Side-chain swaps in a nanobody designed against a bacterial nucleotidyltransferase domain protein

The target was a bacterial protein containing a polymerase beta nucleotidyltransferase domain, and the sequence used may cover only one domain of it.

Target sequence: MKFEIKENLKNLRLETIEDLKRFLKEFFKNEQVNIYLFGSRAREDNTPFSDVDIGFLADHDISDKLVLLREVLEESNFPYKVDLVDLSSNGELLKIALKEGKRWL

The site combined helices and loops. The helices supplied hydrophobic residues (F23, F27, L68, V72) and charged ones (E26, D64, K65, E71, E75), while the loops supplied E7 to L12, K29, E31, D59 to D61 and N77. The binder was a 119-residue nanobody (VHH) that initially had no reliably predicted position on the target.

Starting sequence: QVQLQESGGGLVQAGGSLRLSCAASGSISSADDMGWYRQAPGKEREFVAAIISPSIRAYRDSVKGRFTISRDNAKNTVYLQMNSLKPEDTAVYYCAAWVLPDGRHRAYWGQGTQVTVSS

Folding the sequences together gives this model.
Amino acid sequence: MKFEIKENLKNLRLETIEDLKRFLKEFFKNEQVNIYLFGSRAREDNTPFSDVDIGFLADHDISDKLVLLREVLEESNFPYKVDLVDLSSNGELLKIALKEGKRWL
Amino acid sequence: QVQLQESGGGLVQAGGSLRLSCAASGSISSADDMGWYRQAPGKEREFVAAIISPSIRAYRDSVKGRFTISRDNAKNTVYLQMNSLKPEDTAVYYCAAWVLPDGRHRAYWGQGTQVTVSS
């Protein structure tokens, strides 16, 4: 599956982690959410094939939006496995993301 | 509250076309995302397409190039144009909306519309 962006952004290819960052900014454009890269890629001790750990922190319930995001990414040709974490419900991972994560949004 | 009403389903021969509509009413705006899922008998519900405002359209691989999602923001209505239909597209098609947070709002689902593609 390829992501199509409205008429001025067509056939967006989701191939790199920077593409993922840009996609996530657009995906959550109409919402107040903080997005963190965390885990081995944030520490820069990852392998080329390490998962991409992304944390989300919002003051509202985003669980159904994250289900949609998982499905969209599963249908994409994105070459990395992405682990999407709701940091509002995981205090241990929230501490990790705040300590060593890189803020994307 | 949000209500979603699908229409446009029916029986069609393979190779034919149908256009599904989903009218949304209630506390919903053009900033909210909308999409389509489907469920065939004995199978899990599966993603078909979504329009994520303002600019992202996503499709299941098996429908890319045949189905087109579009939206009339003034009417809060999403459409699924289904061309080159195949028997494996037979399913109940459900409209979904992801309403932006008002503290408690989440995904909403319609009742579904049957699409049957005969060989």

All structures were computational predictions, and all outcomes came from evaluating their interfaces rather than from measurement. Each design was built on the best one so far, called the reference, and compared with it. Residues are numbered sequentially along each chain, not by an antibody scheme, and swaps always refer to the binder.

1. The swap Y59R, in CDR2, left predicted binding about the same. It replaced an aromatic side chain with a flexible, positively charged one, but neither version could be placed on the target with confidence, so no contacts could be compared. The starting sequence remained the reference.

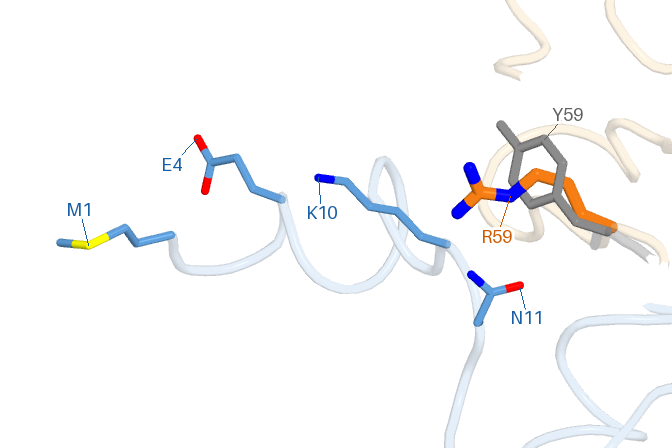
Y59R with target M1, E4, K10 and N11; in the close-ups, the old side chain is gray, the new one orange and target residues blue. Dashes in these pictures mark polar contacts in a single prediction; only those that persist from model to model count as bonds in the text.

2. The CDR3 pair L100F/R106I underperformed the reference in silico and was dropped. The swaps made the loop more hydrophobic, adding an aromatic ring and removing a positive charge. The binder still lacked a dependable pose, leaving the decline without a structural explanation.

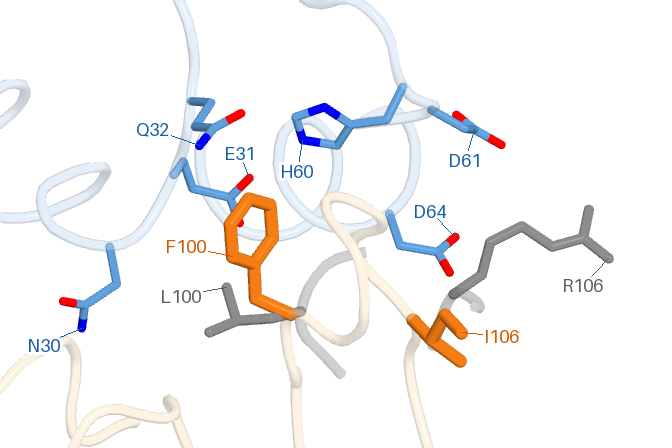
L100F/R106I with target N30, E31, Q32, H60, D61 and D64.

3. With W98Y in CDR3, predicted binding was weaker. Tyrosine preserved aromatic character but offered less ring surface than tryptophan. Whether this cost any packing could not be judged, because both placements were uncertain. W98 was retained.

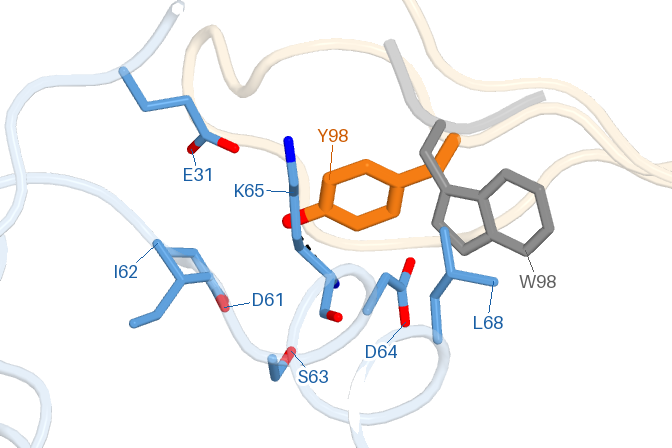
W98Y with target residues including D64, K65 and L68.

4. The design carrying R57L, in CDR2, outperformed the starting sequence in silico and became the reference. The binder now took a defined pose, with L57 lying against target K10. Leucine can pack along the hydrocarbon stem of a lysine, whereas arginine would bring a like charge close to it, which may explain why this single swap helped.

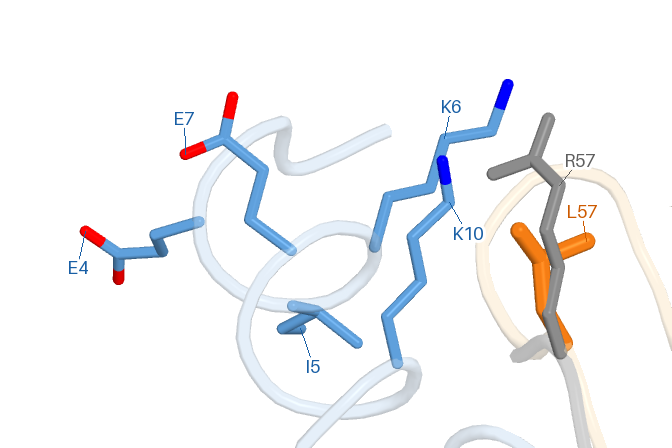
R57L with target E4, I5, K6, E7 and K10.

5. S55G, also in CDR2, weakened predicted binding and was not kept. S55 had rested against target E26 and formed a hydrogen bond with it, and with glycine the pose became uncertain again. Loss of the hydroxyl group, or greater backbone freedom, may have unsettled the loop in this background.

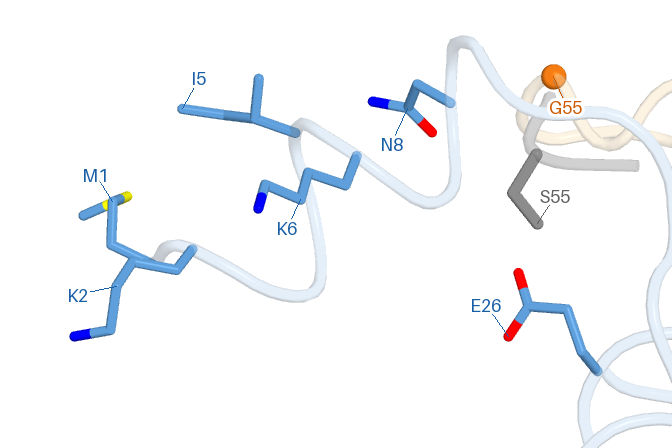
S55G with target residues including K6, N8 and E26.

6. Combining S55R/G103R, in CDR2 and CDR3, made no appreciable difference in silico. R55 replaced the serine hydrogen bond with salt bridges to target E7 and E26. Where G103 had only grazed target H60, R103 packed against target D59, formed a salt bridge with it and hydrogen-bonded to its backbone. However, binder I56 lost its packing on target L9. That loss, or the cost of immobilizing long charged side chains, may have offset the new pairings. The reference was unchanged.

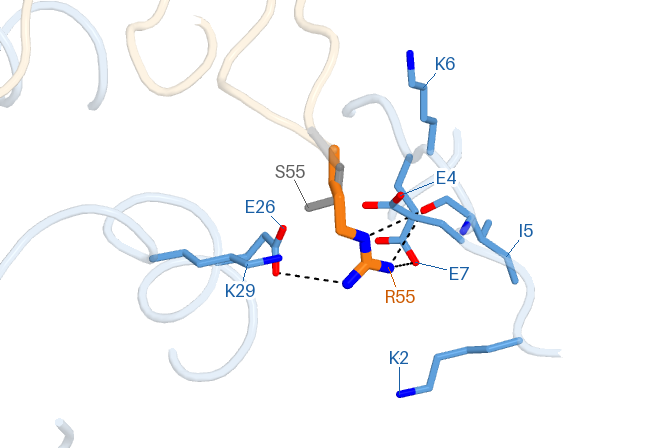
S55R with target residues including E7, E26 and K29.

7. Predicted binding was far weaker for I52L/S55R/H105F, which spanned CDR2 and CDR3. In the reference, I52 packed against target F27 and L68, S55 hydrogen-bonded to target E26, and H105 hydrogen-bonded to target E31 while lying against D64 and K65. The variant had no reliable pose and was discarded. Phenylalanine cannot supply the side-chain bond to E31, a plausible liability, although the three swaps were not separated.

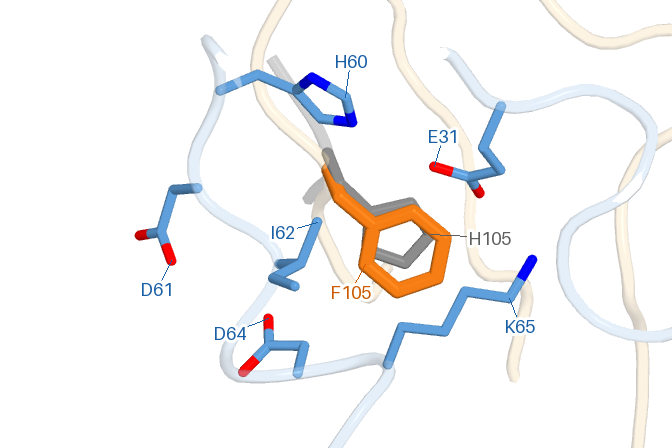
H105F with target residues including E31, D64 and K65.

8. S53P/G103R, in CDR2 and CDR3, gave stronger predicted binding, and both swaps were carried forward. S53 had only brushed target E26 and N30, whereas the P53 backbone formed a hydrogen bond to N30. R103 exchanged glycine's marginal contact with target H60 for a salt bridge to target D59, and binder D33 gained packing on target L68. Proline may have stiffened CDR2 in a useful shape while arginine complemented an acidic loop, but neither could be credited alone.

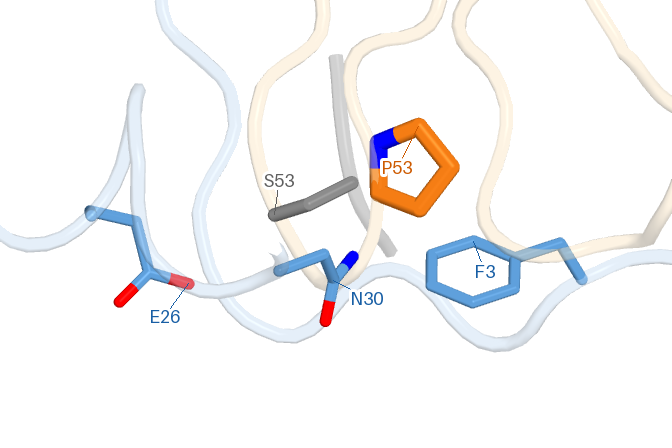
S53P with target F3, E26 and N30.

9. The design P54G/H105Q underperformed by a wide margin in silico and was set aside. In CDR2, P54 had packed against target E26 and K29. In CDR3, H105 had hydrogen-bonded to target E31, contacted target K65 and paired backbone to backbone with target D61. No trustworthy pose remained, perhaps because contacts in both loops were disturbed at once.

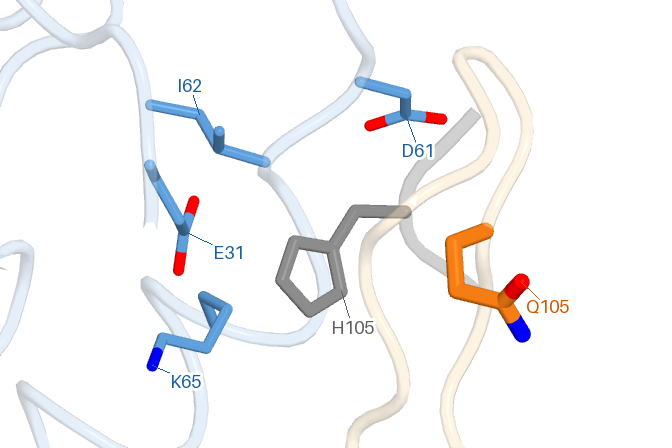
H105Q with target E31, D61, I62 and K65.

10. With S55G/H105Q/R106P, predicted binding fell sharply, and the reference stood. The swaps removed the serine hydroxyl near target E26, altered the partner of target E31 and put proline where R106 had lightly touched target D64. The binder could no longer be placed with confidence. S55G had already been unfavorable alone, but the share of each swap here was unresolved.

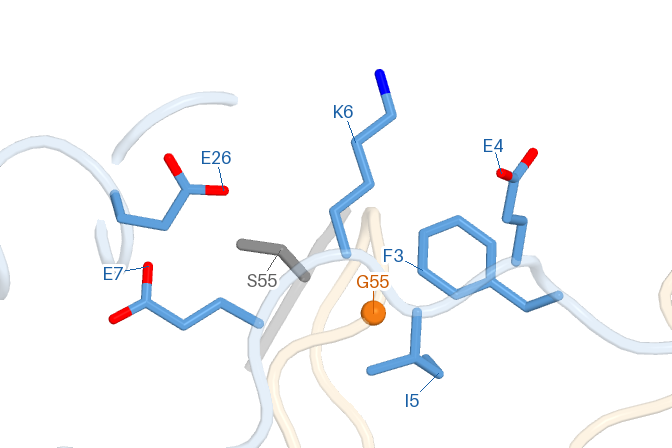
S55G, with the variant laid onto the earlier design's pose, near target residues including K6, E7 and E26.

11. P53Y/W98D, in CDR2 and CDR3, greatly underperformed in silico and was rejected. The P53 backbone had bonded to target N30, while W98 had packed against target D64 and L68 and hydrogen-bonded to the D64 backbone. The variant had no settled pose. Aspartate would remove a broad packing surface and put negative charge beside D64, although losing the proline constraint could also have contributed.

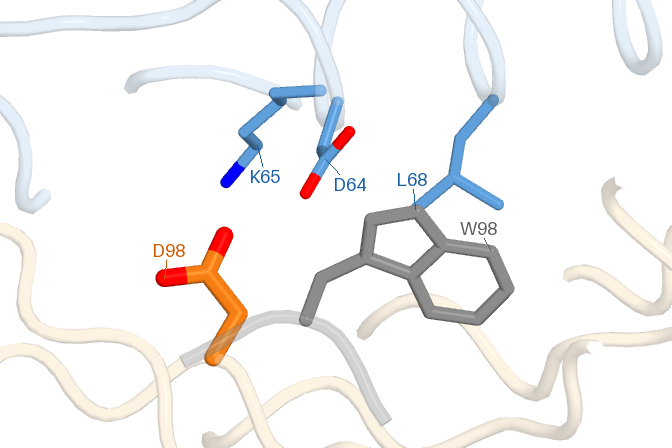
W98D with target D64, K65 and L68.

12. The pair S55G/P101I, in CDR2 and CDR3, strengthened predicted binding and became the reference. G55 gave up the hydrogen bond to target E26, making only faint contact with it and with target E7 to L9. Neither P101 nor I101 touched the target consistently. Nearby, however, binder R103 gained hydrogen bonds to the backbones of target D59 and D61, and binder R104 gained packing on that same D61. Since S55G alone had hurt in an earlier background, removing the proline may have let CDR3 settle more closely, but P101I was not tested separately.

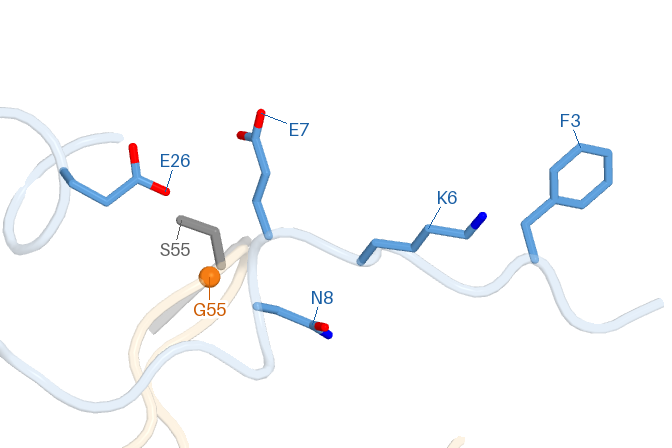
S55G with target F3, K6, E7, N8 and E26.

13. For D33W/I56K, in CDR1 and CDR2, predicted binding was much weaker. D33 had formed a salt bridge with target K65 and contacted target L68, and I56 had packed among target F23, E26 and F27. The pose became unreliable, and neither swap was kept. Both were plausible causes, as tryptophan replaced a charge partner with bulk and lysine brought a charge to a largely aromatic patch.

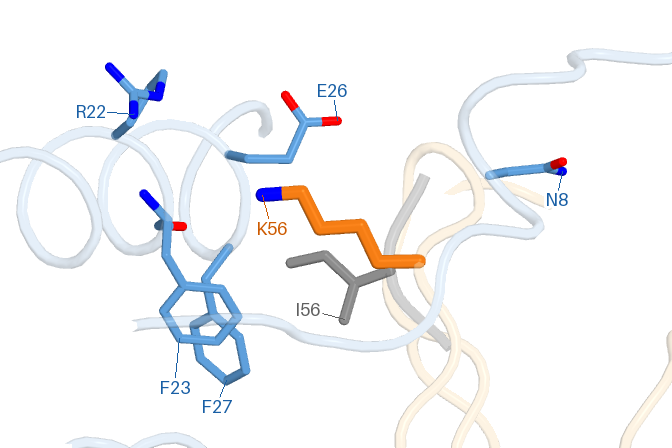
I56K, with the variant laid onto the earlier design's pose, near target N8, R22, F23, E26 and F27.

14. D33E/P54A/R106Y, with a swap in each CDR, fell far below the reference in silico and was dropped. E33 preserved the contacts with target K65 and L68, and Y106, like R106, hardly reached target D64. A54 only skimmed target N8, E26 and K29, the last two of which proline had packed against. Binder F47 shifted from target E71 to V72, binder I52 shifted from target L68 to F23, and binder I56 lost target F27. Binder G55 gained a backbone bond with target K10. These mixed changes did not readily explain so large a decline.

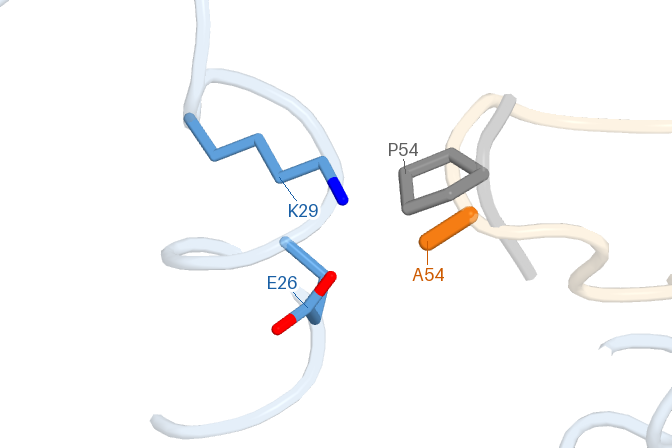
P54A with target E26 and K29.

15. Much weaker predicted binding followed P54G/G55S/R103G, so the reference was retained. G54 made only slight contact with target E26 and K29, while S55 gained a backbone bond with target K10. G103 kept the backbone pairing with target D61 but lost the bond to target D59. Binder F47, I52 and I56 gained packing on target V72, F23 and L12, respectively, while I52 lost L68 and I56 lost F27. Removing the proline and arginine contacts may have outweighed the gains.

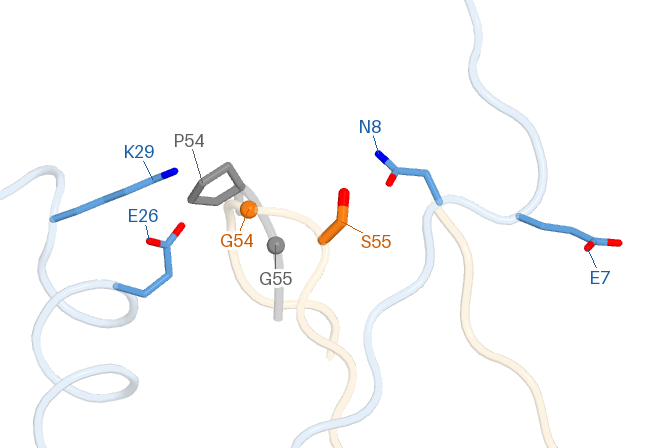
P54G/G55S with target E7, N8, E26 and K29.

16. The single CDR3 swap R106P underperformed severely in silico and was not adopted. R106 had made only glancing contact with target D64, yet proline left the binder without a credible pose. The cause probably lay in the backbone, since proline restricts its geometry and removes an amide hydrogen. The same effect may have contributed in design 10.

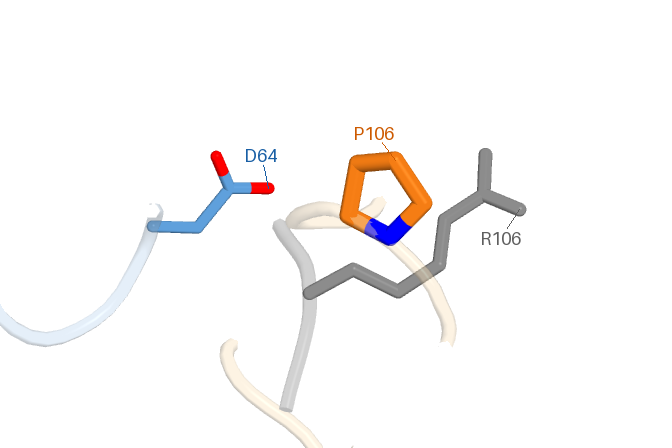
R106P, with the variant laid onto the earlier design's pose, beside target D64.

17. I52L/P54G/H105Q, in CDR2 and CDR3, outperformed the reference in silico and replaced it. I52 had contacted target F27 and L68, whereas L52 packed against F23, F27 and V72. G54 traded proline's packing on target E26 and K29 for a backbone hydrogen bond to target E7. Q105 preserved the bonds to target E31 and D61 but no longer rested on K65. Binder P53 took up contact with target F27 as I56 lost it, binder G55 paired with the target K10 backbone, and binder F47 moved from target E75 to V72. All three swaps had appeared in much poorer designs, including P54G/H105Q in design 9, so their value apparently depended on context. Adjacent glycines may have let CDR2 follow the target loop while leucine fitted the hydrophobic patch.

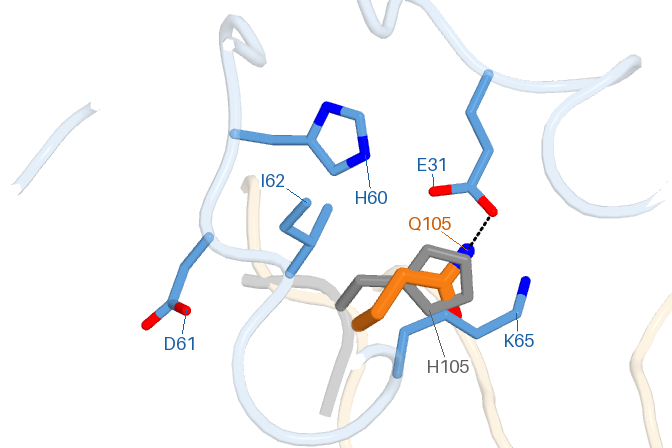
H105Q with target E31, H60, D61, I62 and K65.

18. With G55L/Y59L in CDR2, predicted binding was weaker, and the swaps were not kept. L55 packed against target N8 and L9 and retained the backbone pairing with target K10, but lost glycine's bond to target E7. Binder I56 also lost its packing on K10. Position 59 stayed at the fringe of target N11 and E75 with either side chain. The contacts suggested that bulk at 55 disturbed the loop's fit, although Y59L could not be excluded.

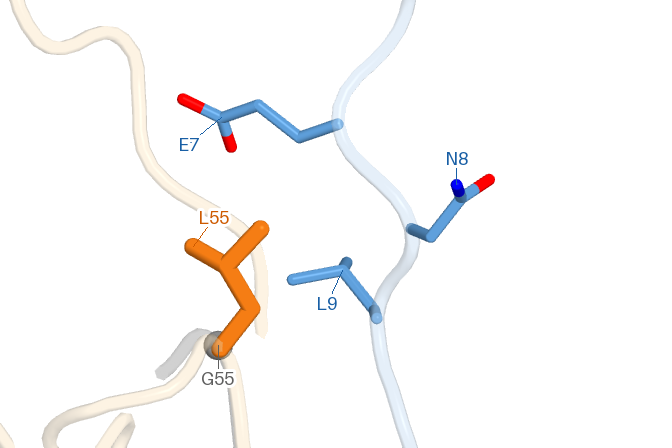
G55L with target E7, N8 and L9.

The best overall was design 17, which carried I52L/S53P/P54G/S55G/R57L/P101I/G103R/H105Q. It far outperformed the starting nanobody in silico, and its interface was predicted with confidence.

Final sequence: QVQLQESGGGLVQAGGSLRLSCAASGSISSADDMGWYRQAPGKEREFVAAILPGGILAYRDSVKGRFTISRDNAKNTVYLQMNSLKPEDTAVYYCAAWVLIDRRQRAYWGQGTQVTVSS

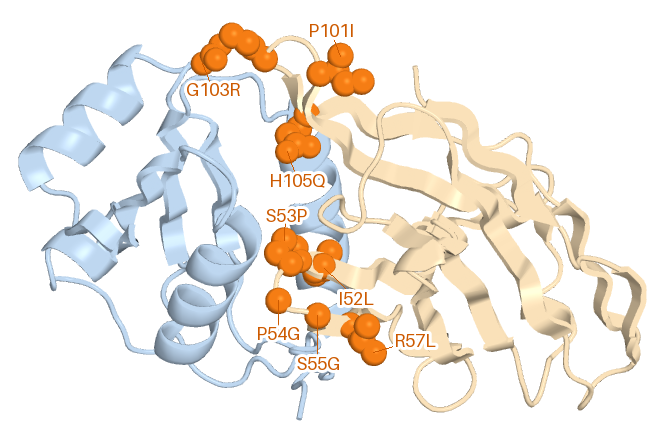
The whole final complex, with the target pale blue, the binder pale orange and side chains that differ from the start shown as orange spheres.

Against this target, the predictions favored a CDR2 that combined hydrophobic packing with backbone pairing. Binder L52, P53 and I56 together covered target F23, F27 and V72. Binder L57, the only improvement isolated by a single swap, packed on target L9 and K10 and bonded to the backbones of K10 and L12. Glycines at 54 and 55 allowed backbone bonds to the same target loop, but were favored only alongside other swaps.

In CDR3, the predictions favored a large aromatic residue, W98, against target D64, K65 and L68, with polar side chains facing the acidic surface nearby. Binder R103 bonded to the backbones of target D59 and D61, R104 formed salt bridges with target D61 and D64, and glutamine or histidine at 105 hydrogen-bonded to target E31. In CDR1, acidic D33 paired with target K65. The binder framework also contributed, with aromatic Y37 and F47 covering target L68, E71 and V72, and basic R60 pairing with target E75.

The predictions most clearly disfavored proline at binder position 106 and, in the starting background, tyrosine at 98 and arginine at 57. Combined swaps argued less directly against lysine at 56, aspartate at 98, tryptophan at 33, phenylalanine at 105 and leucine at 55. Extra salt bridges did not always strengthen predicted binding, and swaps within these loops were best judged together with their neighbors.